Side-chain substitutions in a minibinder against a DUF488 protein

The target is a bacterial DUF488 domain-containing protein, and the sequence used may be just one domain of it. Its binding site spans helices and loops, with several basic side chains around a neighbouring leucine and tryptophan.

Target sequence: MTKPPFPASHLRVKRAYEPAASDDGTRLLVDRLWPRGLSRDKADVSDWLKDIAPSTALRQWFGHDPDRWAEFQHRYEIELQQHPSELERIRALAKKQTVTLVYGAHDELHNNAVALRNFLLRGKAGRSAIQKD

Starting binder sequence: SNEEEEADTEEQAEELISMIESYIANNPEALSDGSSASAIRAREYLLDEIEHLIDALKLLAALRRARAQ

The predicted pose of the binder on its target:
Amino acid sequence: MTKPPFPASHLRVKRAYEPAASDDGTRLLVDRLWPRGLSRDKADVSDWLKDIAPSTALRQWFGHDPDRWAEFQHRYEIELQQHPSELERIRALAKKQTVTLVYGAHDELHNNAVALRNFLLRGKAGRSAIQKD
Amino acid sequence: SNEEEEADTEEQAEELISMIESYIANNPEALSDGSSASAIRAREYLLDEIEHLIDALKLLAALRRARAQ
Repeated sequence: MTKPPFPASHLRVKRAYEPAASDDGTRLLVDRLWPRGLSRDKADVSDWLKDIAPSTALRQWFGHDPDRWAEFQHRYEIELQQHPSELERIRALAKKQTVTLVYGAHDELHNNAVALRNFLLRGKAGRSAIQKD
Repeated sequence: SNEEEEADTEEQAEELISMIESYIANNPEALSDGSSASAIRAREYLLDEIEHLIDALKLLAALRRARAQ
């Protein structure tokens, strides 16, 4: 196991419906859909990275079913490997400052932002089994 | 701006319609009266997407009315 490419405390997750705070740092919405009923002002996101969100097919297959959480993470990690520039952008920000991944899901433990954070903290070692030398 | 929000909301409504259509095609139990846990979960998931679409359409209508005045 390699250590994370940035301090783990620099990468946070937070529900979009929780009030934005100054110590959230750079706030990145990582859902495909804008959160239901949330104004742009209240969301206070720095950017909306909708392309890094799970595919529609994967999100719908998961259907917020906790029994599918382990397999969801596995499948989402495969999808994330197709977005190396977006991943590197987030890692580069997290090296310098706090980055908060913002999500709309009700389940605070089993959602795409948690899965994305877990993947980002694994560093390049989690990608070496797929990448060639 | 209201024009940017209107365009974003229109795009999201179109995306939600497509998502709902594909969900029903892939999860026909969402339209059933079944009492299994999976059927209940599928119906609840579909209803959530439909309510999201309804909220987007209501917002879109409100934005268009405001621009027309």

The 69-residue binder meets the site with two helices. All structures and binding outcomes here are computed predictions, with no affinity measurements behind them. Each variant is made from and compared with the current lead, initially the starting design, and every substitution is in the binder.

The first variant combines Tyr23Ala in helix 1 with Tyr45Phe in helix 2. Both tyrosines rest against target Gln60, and Tyr45 also touches target Gly63 and His64 and hydrogen-bonds to Arg59. The pair is predicted to diminish binding and is dropped. Ala23 hardly reaches Gln60, while Phe45 keeps much of the packing but loses the hydrogen bond. Either loss could be responsible.

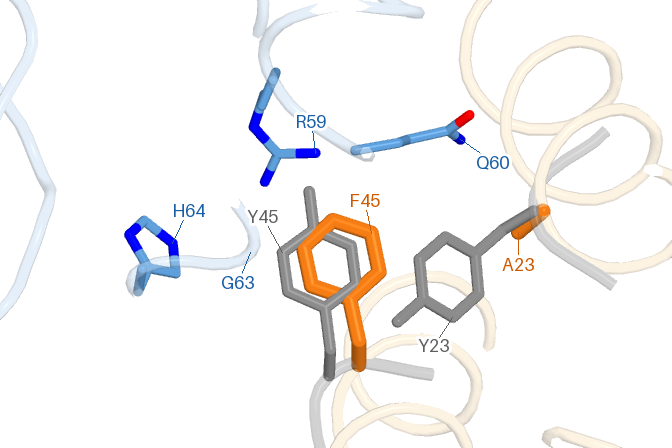
Tyr23Ala and Tyr45Phe near target Arg59, Gln60, Gly63 and His64, with old side chains gray, new ones orange and target residues blue. Dashes in these pictures mark polar contacts in a single prediction; the text follows the consensus of the predictions, so the two can differ.

Glu49Gln and Lys58Glu both lie in helix 2. Glu49 forms a salt bridge with target Arg59 and a hydrogen bond with Gln60, whereas Lys58 has no stable contact. Predicted binding is essentially unchanged, and the current lead stays. Gln49 only grazes target Leu33 and Glu58 finds no partner, which suggests that the salt bridge is dispensable in this setting.

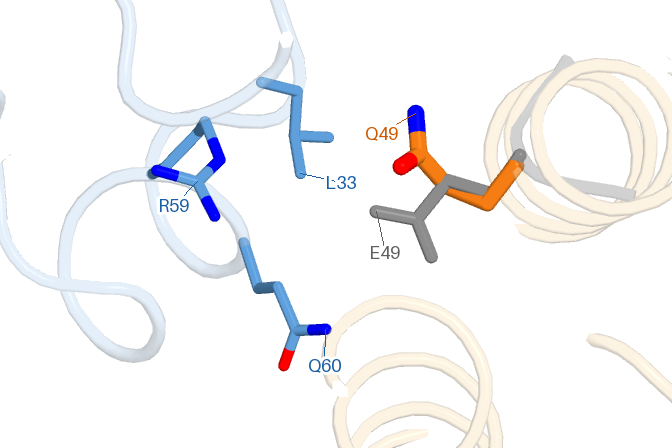
Glu49Gln with target Leu33, Arg59 and Gln60.

In helix 1, Glu11Leu replaces a residue that brushes target Lys50, and Leu16Phe one that sits against target Leu33. Together they are predicted to diminish binding sharply and are discarded. The variant has no reliable bound arrangement. The larger ring may fit poorly beside Leu33, but the lost charge could also matter.

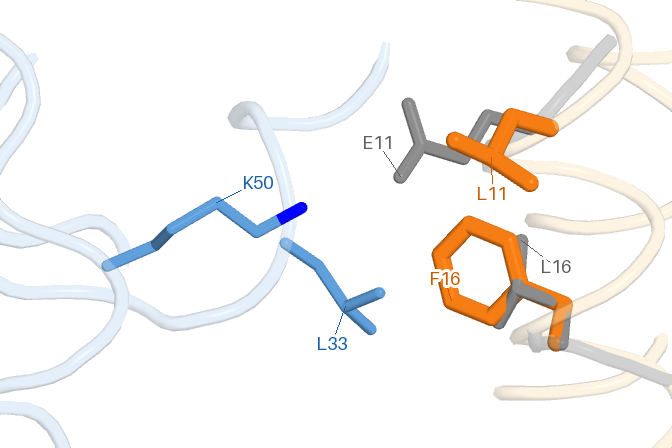
Glu11Leu and Leu16Phe laid onto the earlier design's pose, beside target Leu33 and Lys50.

Leu16Val alone alters the same contact with target Leu33. It is predicted to diminish binding greatly, so leucine stays. Again the binder cannot be placed with confidence. Valine is shorter, branches closer to the backbone and is less suited to a helix, so the position probably needs leucine's shape as well as its hydrophobicity.

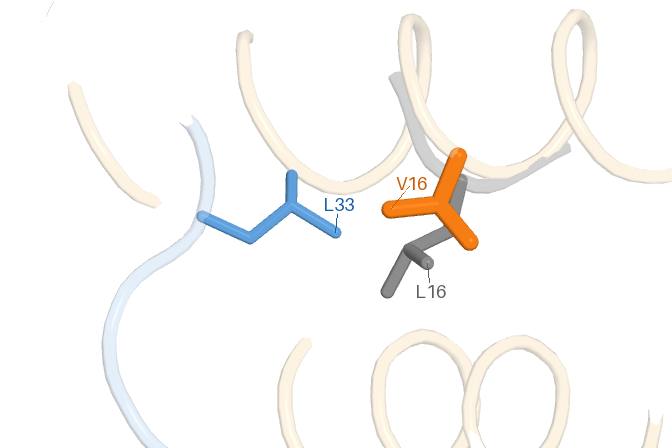
Leu16Val beside target Leu33.

Tyr45Gln and Glu51Gln replace, respectively, the ring lying against target Gln60, Gly63 and His64 and a helix 2 acid paired with target Arg36. This variant is predicted to diminish binding and is set aside. Gln45 makes only glancing contact, and Gln51 holds Arg36 by a hydrogen bond in place of the salt bridge. Reduced packing and weaker charge pairing are both plausible causes.

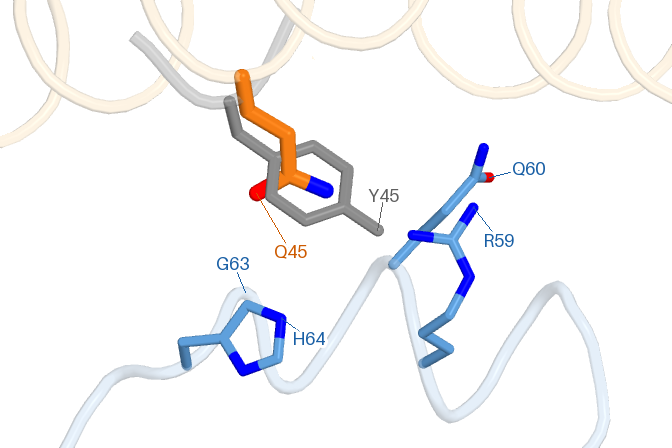
Tyr45Gln with target Arg59, Gln60, Gly63 and His64.

Arg41Gly removes a helix 2 side chain that lies against target Asp65 and forms a salt bridge with it. The prediction is diminished binding, and arginine is retained. Gly41 has no lasting contact with the target. The missing charge pair is the likely cost, although glycine may also loosen the helix.

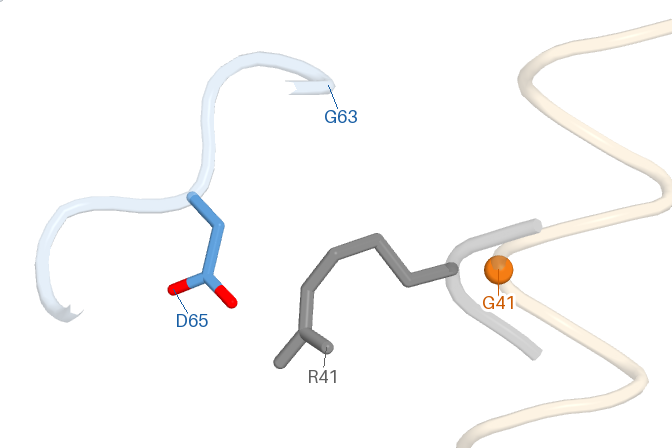
Arg41Gly near target Gly63 and Asp65.

Tyr23Phe and Glu49Met change two neighbours of target Gln60, with Glu49 also bridging to target Arg59. The combination is predicted to diminish binding severely and is not kept. No dependable pose emerges to explain why. Since the Glu49Gln variant loses the same bridge without evident cost, methionine in a polar spot or the missing tyrosine hydroxyl may matter more than charge.

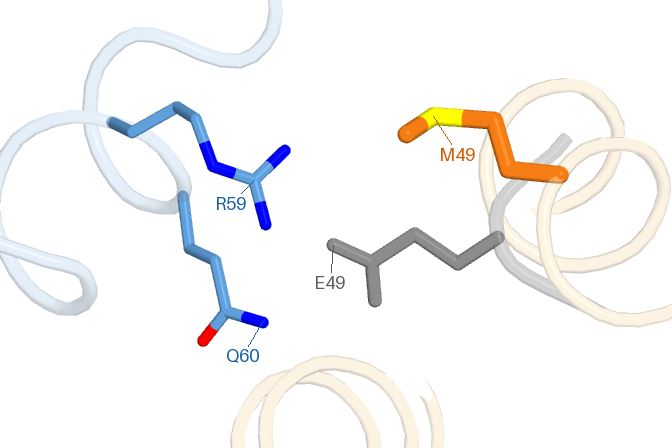
Glu49Met superimposed on the earlier design's pose, with target Arg59 and Gln60.

Glu51Pro substitutes one of the acids paired with target Arg36. It is predicted to diminish binding by a wide margin, leaving the current lead in place. The bound position becomes uncertain. Proline lacks the backbone hydrogen that a helix uses for bonding, so it probably distorts helix 2 as well as removing the charge.

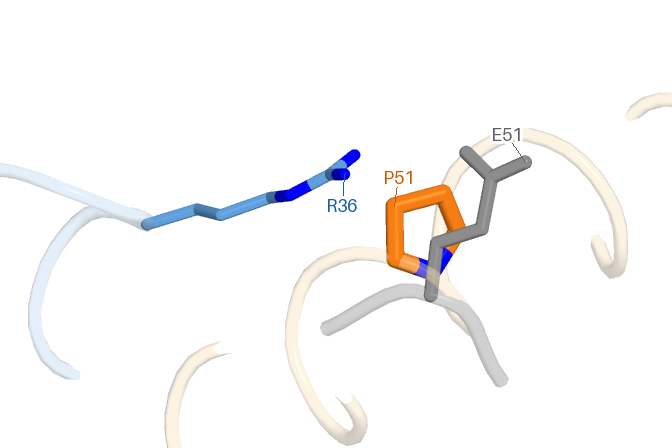
Glu51Pro laid onto the earlier design's pose, next to target Arg36.

Asp8Glu and Glu21Ser fall in helix 1, where Asp8 forms a salt bridge with target Arg40 and Glu21 has no regular partner. The pair is predicted to boost binding and becomes the current lead. Glu8 keeps the bridge, and Ser21 stays out of the interface. The longer acid may reach Arg40 more comfortably, but the contacts do not show which substitution helps.

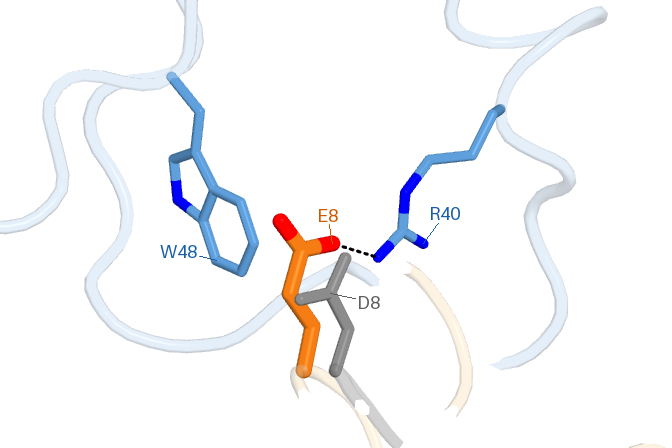
Asp8Glu with target Arg40 and Trp48.

Next, Glu4Lys in helix 1 accompanies Tyr45Leu. Glu4 makes no sustained contact, and in the current lead Tyr45 touches target Gln60, Gly63 and His64. These substitutions are predicted to boost binding, and both carry forward. Leu45 lies against Gln60, while Lys4 remains unengaged. Elsewhere, binder Glu8 gains contact with target Trp48, and binder Glu11 forms a salt bridge with target Lys50. Helix 1 may be seating better, though neither substitution can be credited alone.

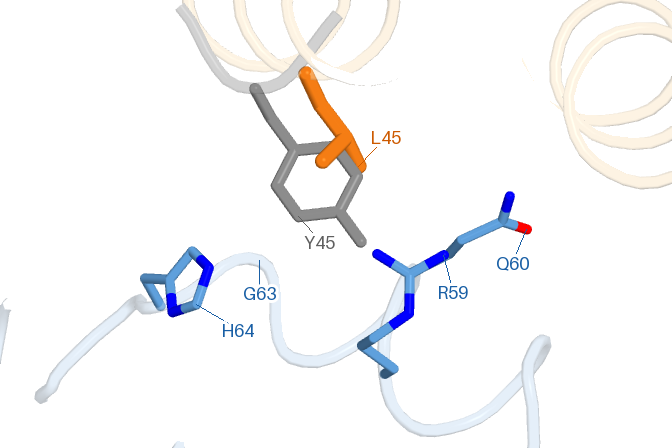
Tyr45Leu near target Arg59, Gln60, Gly63 and His64.

Glu5Tyr and Gln12Phe both affect helix 1. Glu5 pairs with target Arg40, while Gln12 nestles against target Leu33 and Trp34 and hydrogen-bonds to the Trp34 backbone. The variant is predicted to diminish binding greatly and is rejected. Tyr5 still touches Arg40, and Phe12 touches target Leu33, Trp34 and Trp48, but the salt bridge and hydrogen bond are gone. Binder Glu8 also loses Trp48, Glu11 loses its bridge to target Lys50, and Glu15 no longer packs against target Arg32. Aromatic bulk apparently cannot make up for these interactions.

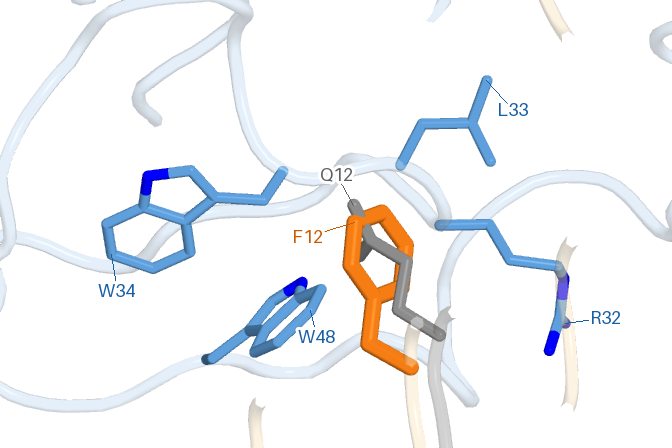
Gln12Phe among target Arg32, Leu33, Trp34 and Trp48.

His52Ile changes a helix 2 residue that contacts target Leu33 and Arg36 and also hydrogen-bonds to the Trp34 backbone. Binding is predicted to diminish, so histidine remains. Ile52 preserves the packing but cannot make the hydrogen bond. Nearby binder acids rearrange: Asp48 pairs with Arg36, Glu51 packs against it, and Asp55 trades its Arg36 bridge for a hydrogen bond to the backbone of target Gly37. These gains seem insufficient to offset the losses.

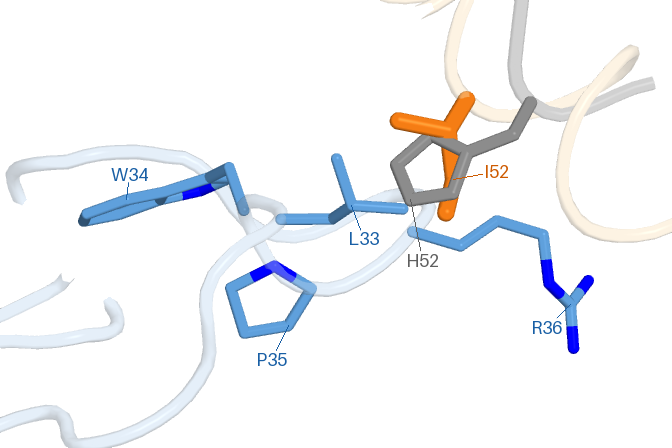
His52Ile with target Leu33, Trp34, Pro35 and Arg36.

Gln12Leu, on its own, replaces the glutamine that touches target Leu33 and bonds to the Trp34 backbone. It is predicted to diminish binding steeply and is not adopted. There is no trustworthy pose to inspect. Leucine is of similar size but has no amide, so this result and the Gln12Phe variant both point to a need for the hydrogen bond.

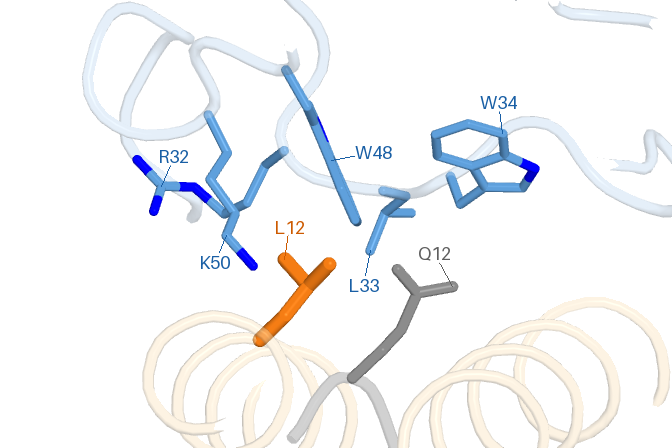
Gln12Leu near target Arg32, Leu33, Trp34, Trp48 and Lys50.

Met19Gly removes a helix 1 side chain that touches target Leu33 and Thr56, at a position whose backbone hydrogen-bonds to target Gln60. The substitution is predicted to boost binding and joins the current lead. Gly19 keeps the backbone bond. Binder Arg41 gains hydrogen bonds to the backbones of target Trp61 and Phe62, though it also approaches the like-charged Arg68, and binder Glu15 loses its contacts with target Arg32. Glycine usually destabilizes a helix, but here less bulk may let the binder settle differently and engage Arg41 more fully.

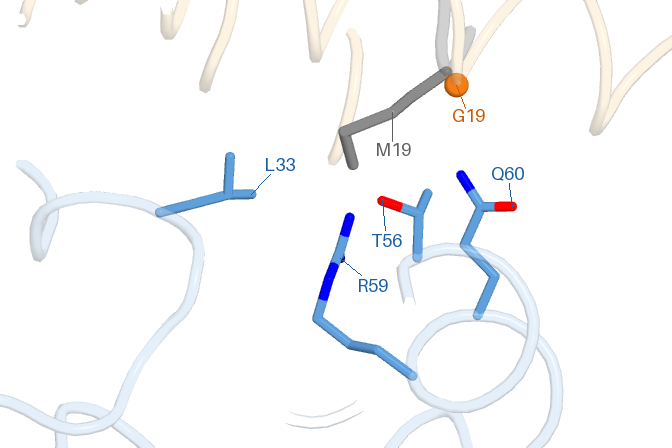
Met19Gly with target Leu33, Thr56, Arg59 and Gln60.

Leu45Glu and Glu49Ala replace the leucine resting on target Gln60 and the acid linking target Arg59 and Gln60. Together they are predicted to diminish binding, and neither is retained. Neither new side chain holds a contact, and binder Arg41 loses its bonds to target Trp61, Phe62 and Asp65. Positions 45 and 49 may jointly steady this stretch of helix 2.

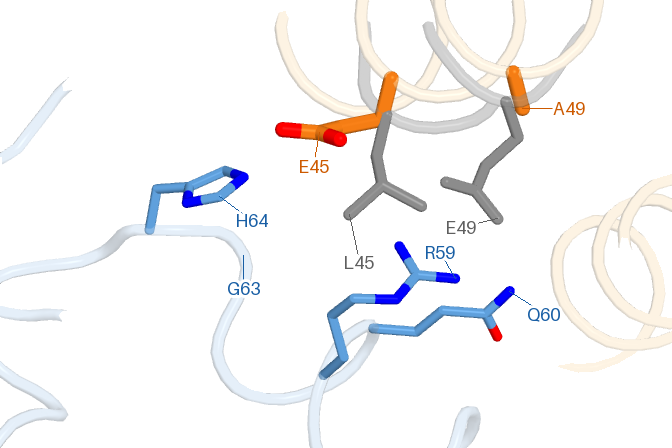
Leu45Glu and Glu49Ala near target Arg59, Gln60, Gly63 and His64.

Ile17Thr in helix 1 and Asp33Thr in the binder's loop change residues with no persistent target contact. Predicted binding stays about level, and the current lead stands. Neither threonine engages the target, which probably explains the lack of effect.

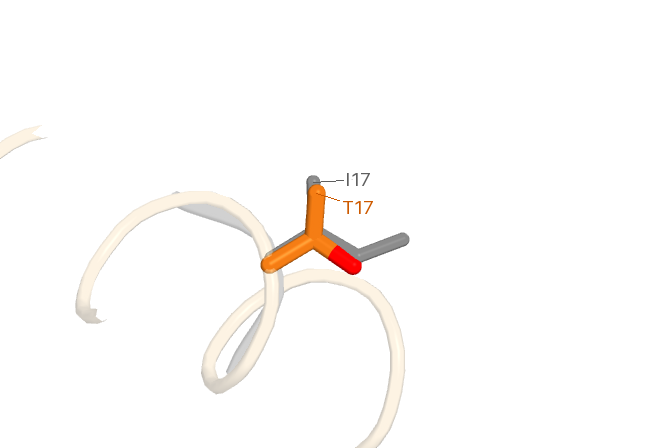
Ile17Thr, with no target residue near enough to draw.

The best design overall is the Met19Gly variant, which also carries Glu4Lys, Asp8Glu, Glu21Ser and Tyr45Leu. Together these are predicted to boost binding greatly over the starting design, and the interface is modelled with confidence.

Final binder sequence: SNEKEEAETEEQAEELISGISSYIANNPEALSDGSSASAIRARELLLDEIEHLIDALKLLAALRRARAQ

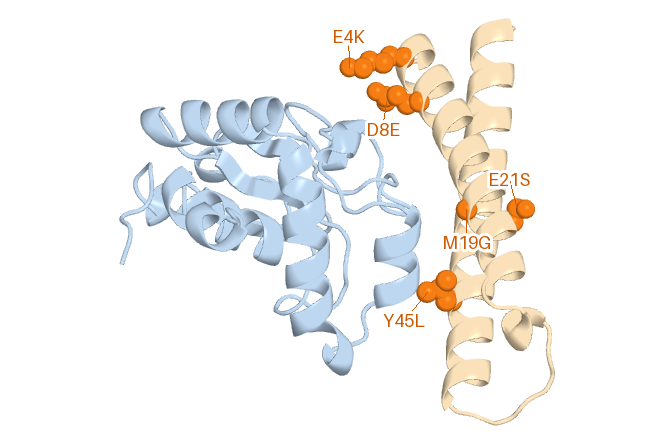
The final complex, with the target pale blue, the binder pale orange and the side chains that differ from the start as orange spheres.

Against this target, the predictions favor a binder that combines close packing on target Leu33 with hydrogen bonds to the Trp34 backbone. Binder Gln12, Leu16 and His52 supply these, and each is supported by a single-substitution variant. So is binder Arg41, which reaches target Asp65 and the nearby backbone.

Around that centre, the favored design meets the target's basic residues with acids: binder Glu5 and Glu8 face Arg40, Glu11 and Glu15 face Lys50, and Glu51 and Asp55 face Arg36, although their individual contributions are unresolved. Near target Gln60, the predictions prefer glycine to methionine at binder position 19. On the weaker evidence of paired substitutions, they also favor tyrosine at 23, leucine at 45 and a polar glutamate or glutamine at 49. They argue against hydrophobic replacements at 12 and 52, reshaping Leu16, stripping the side chain from Arg41 and placing proline within helix 2.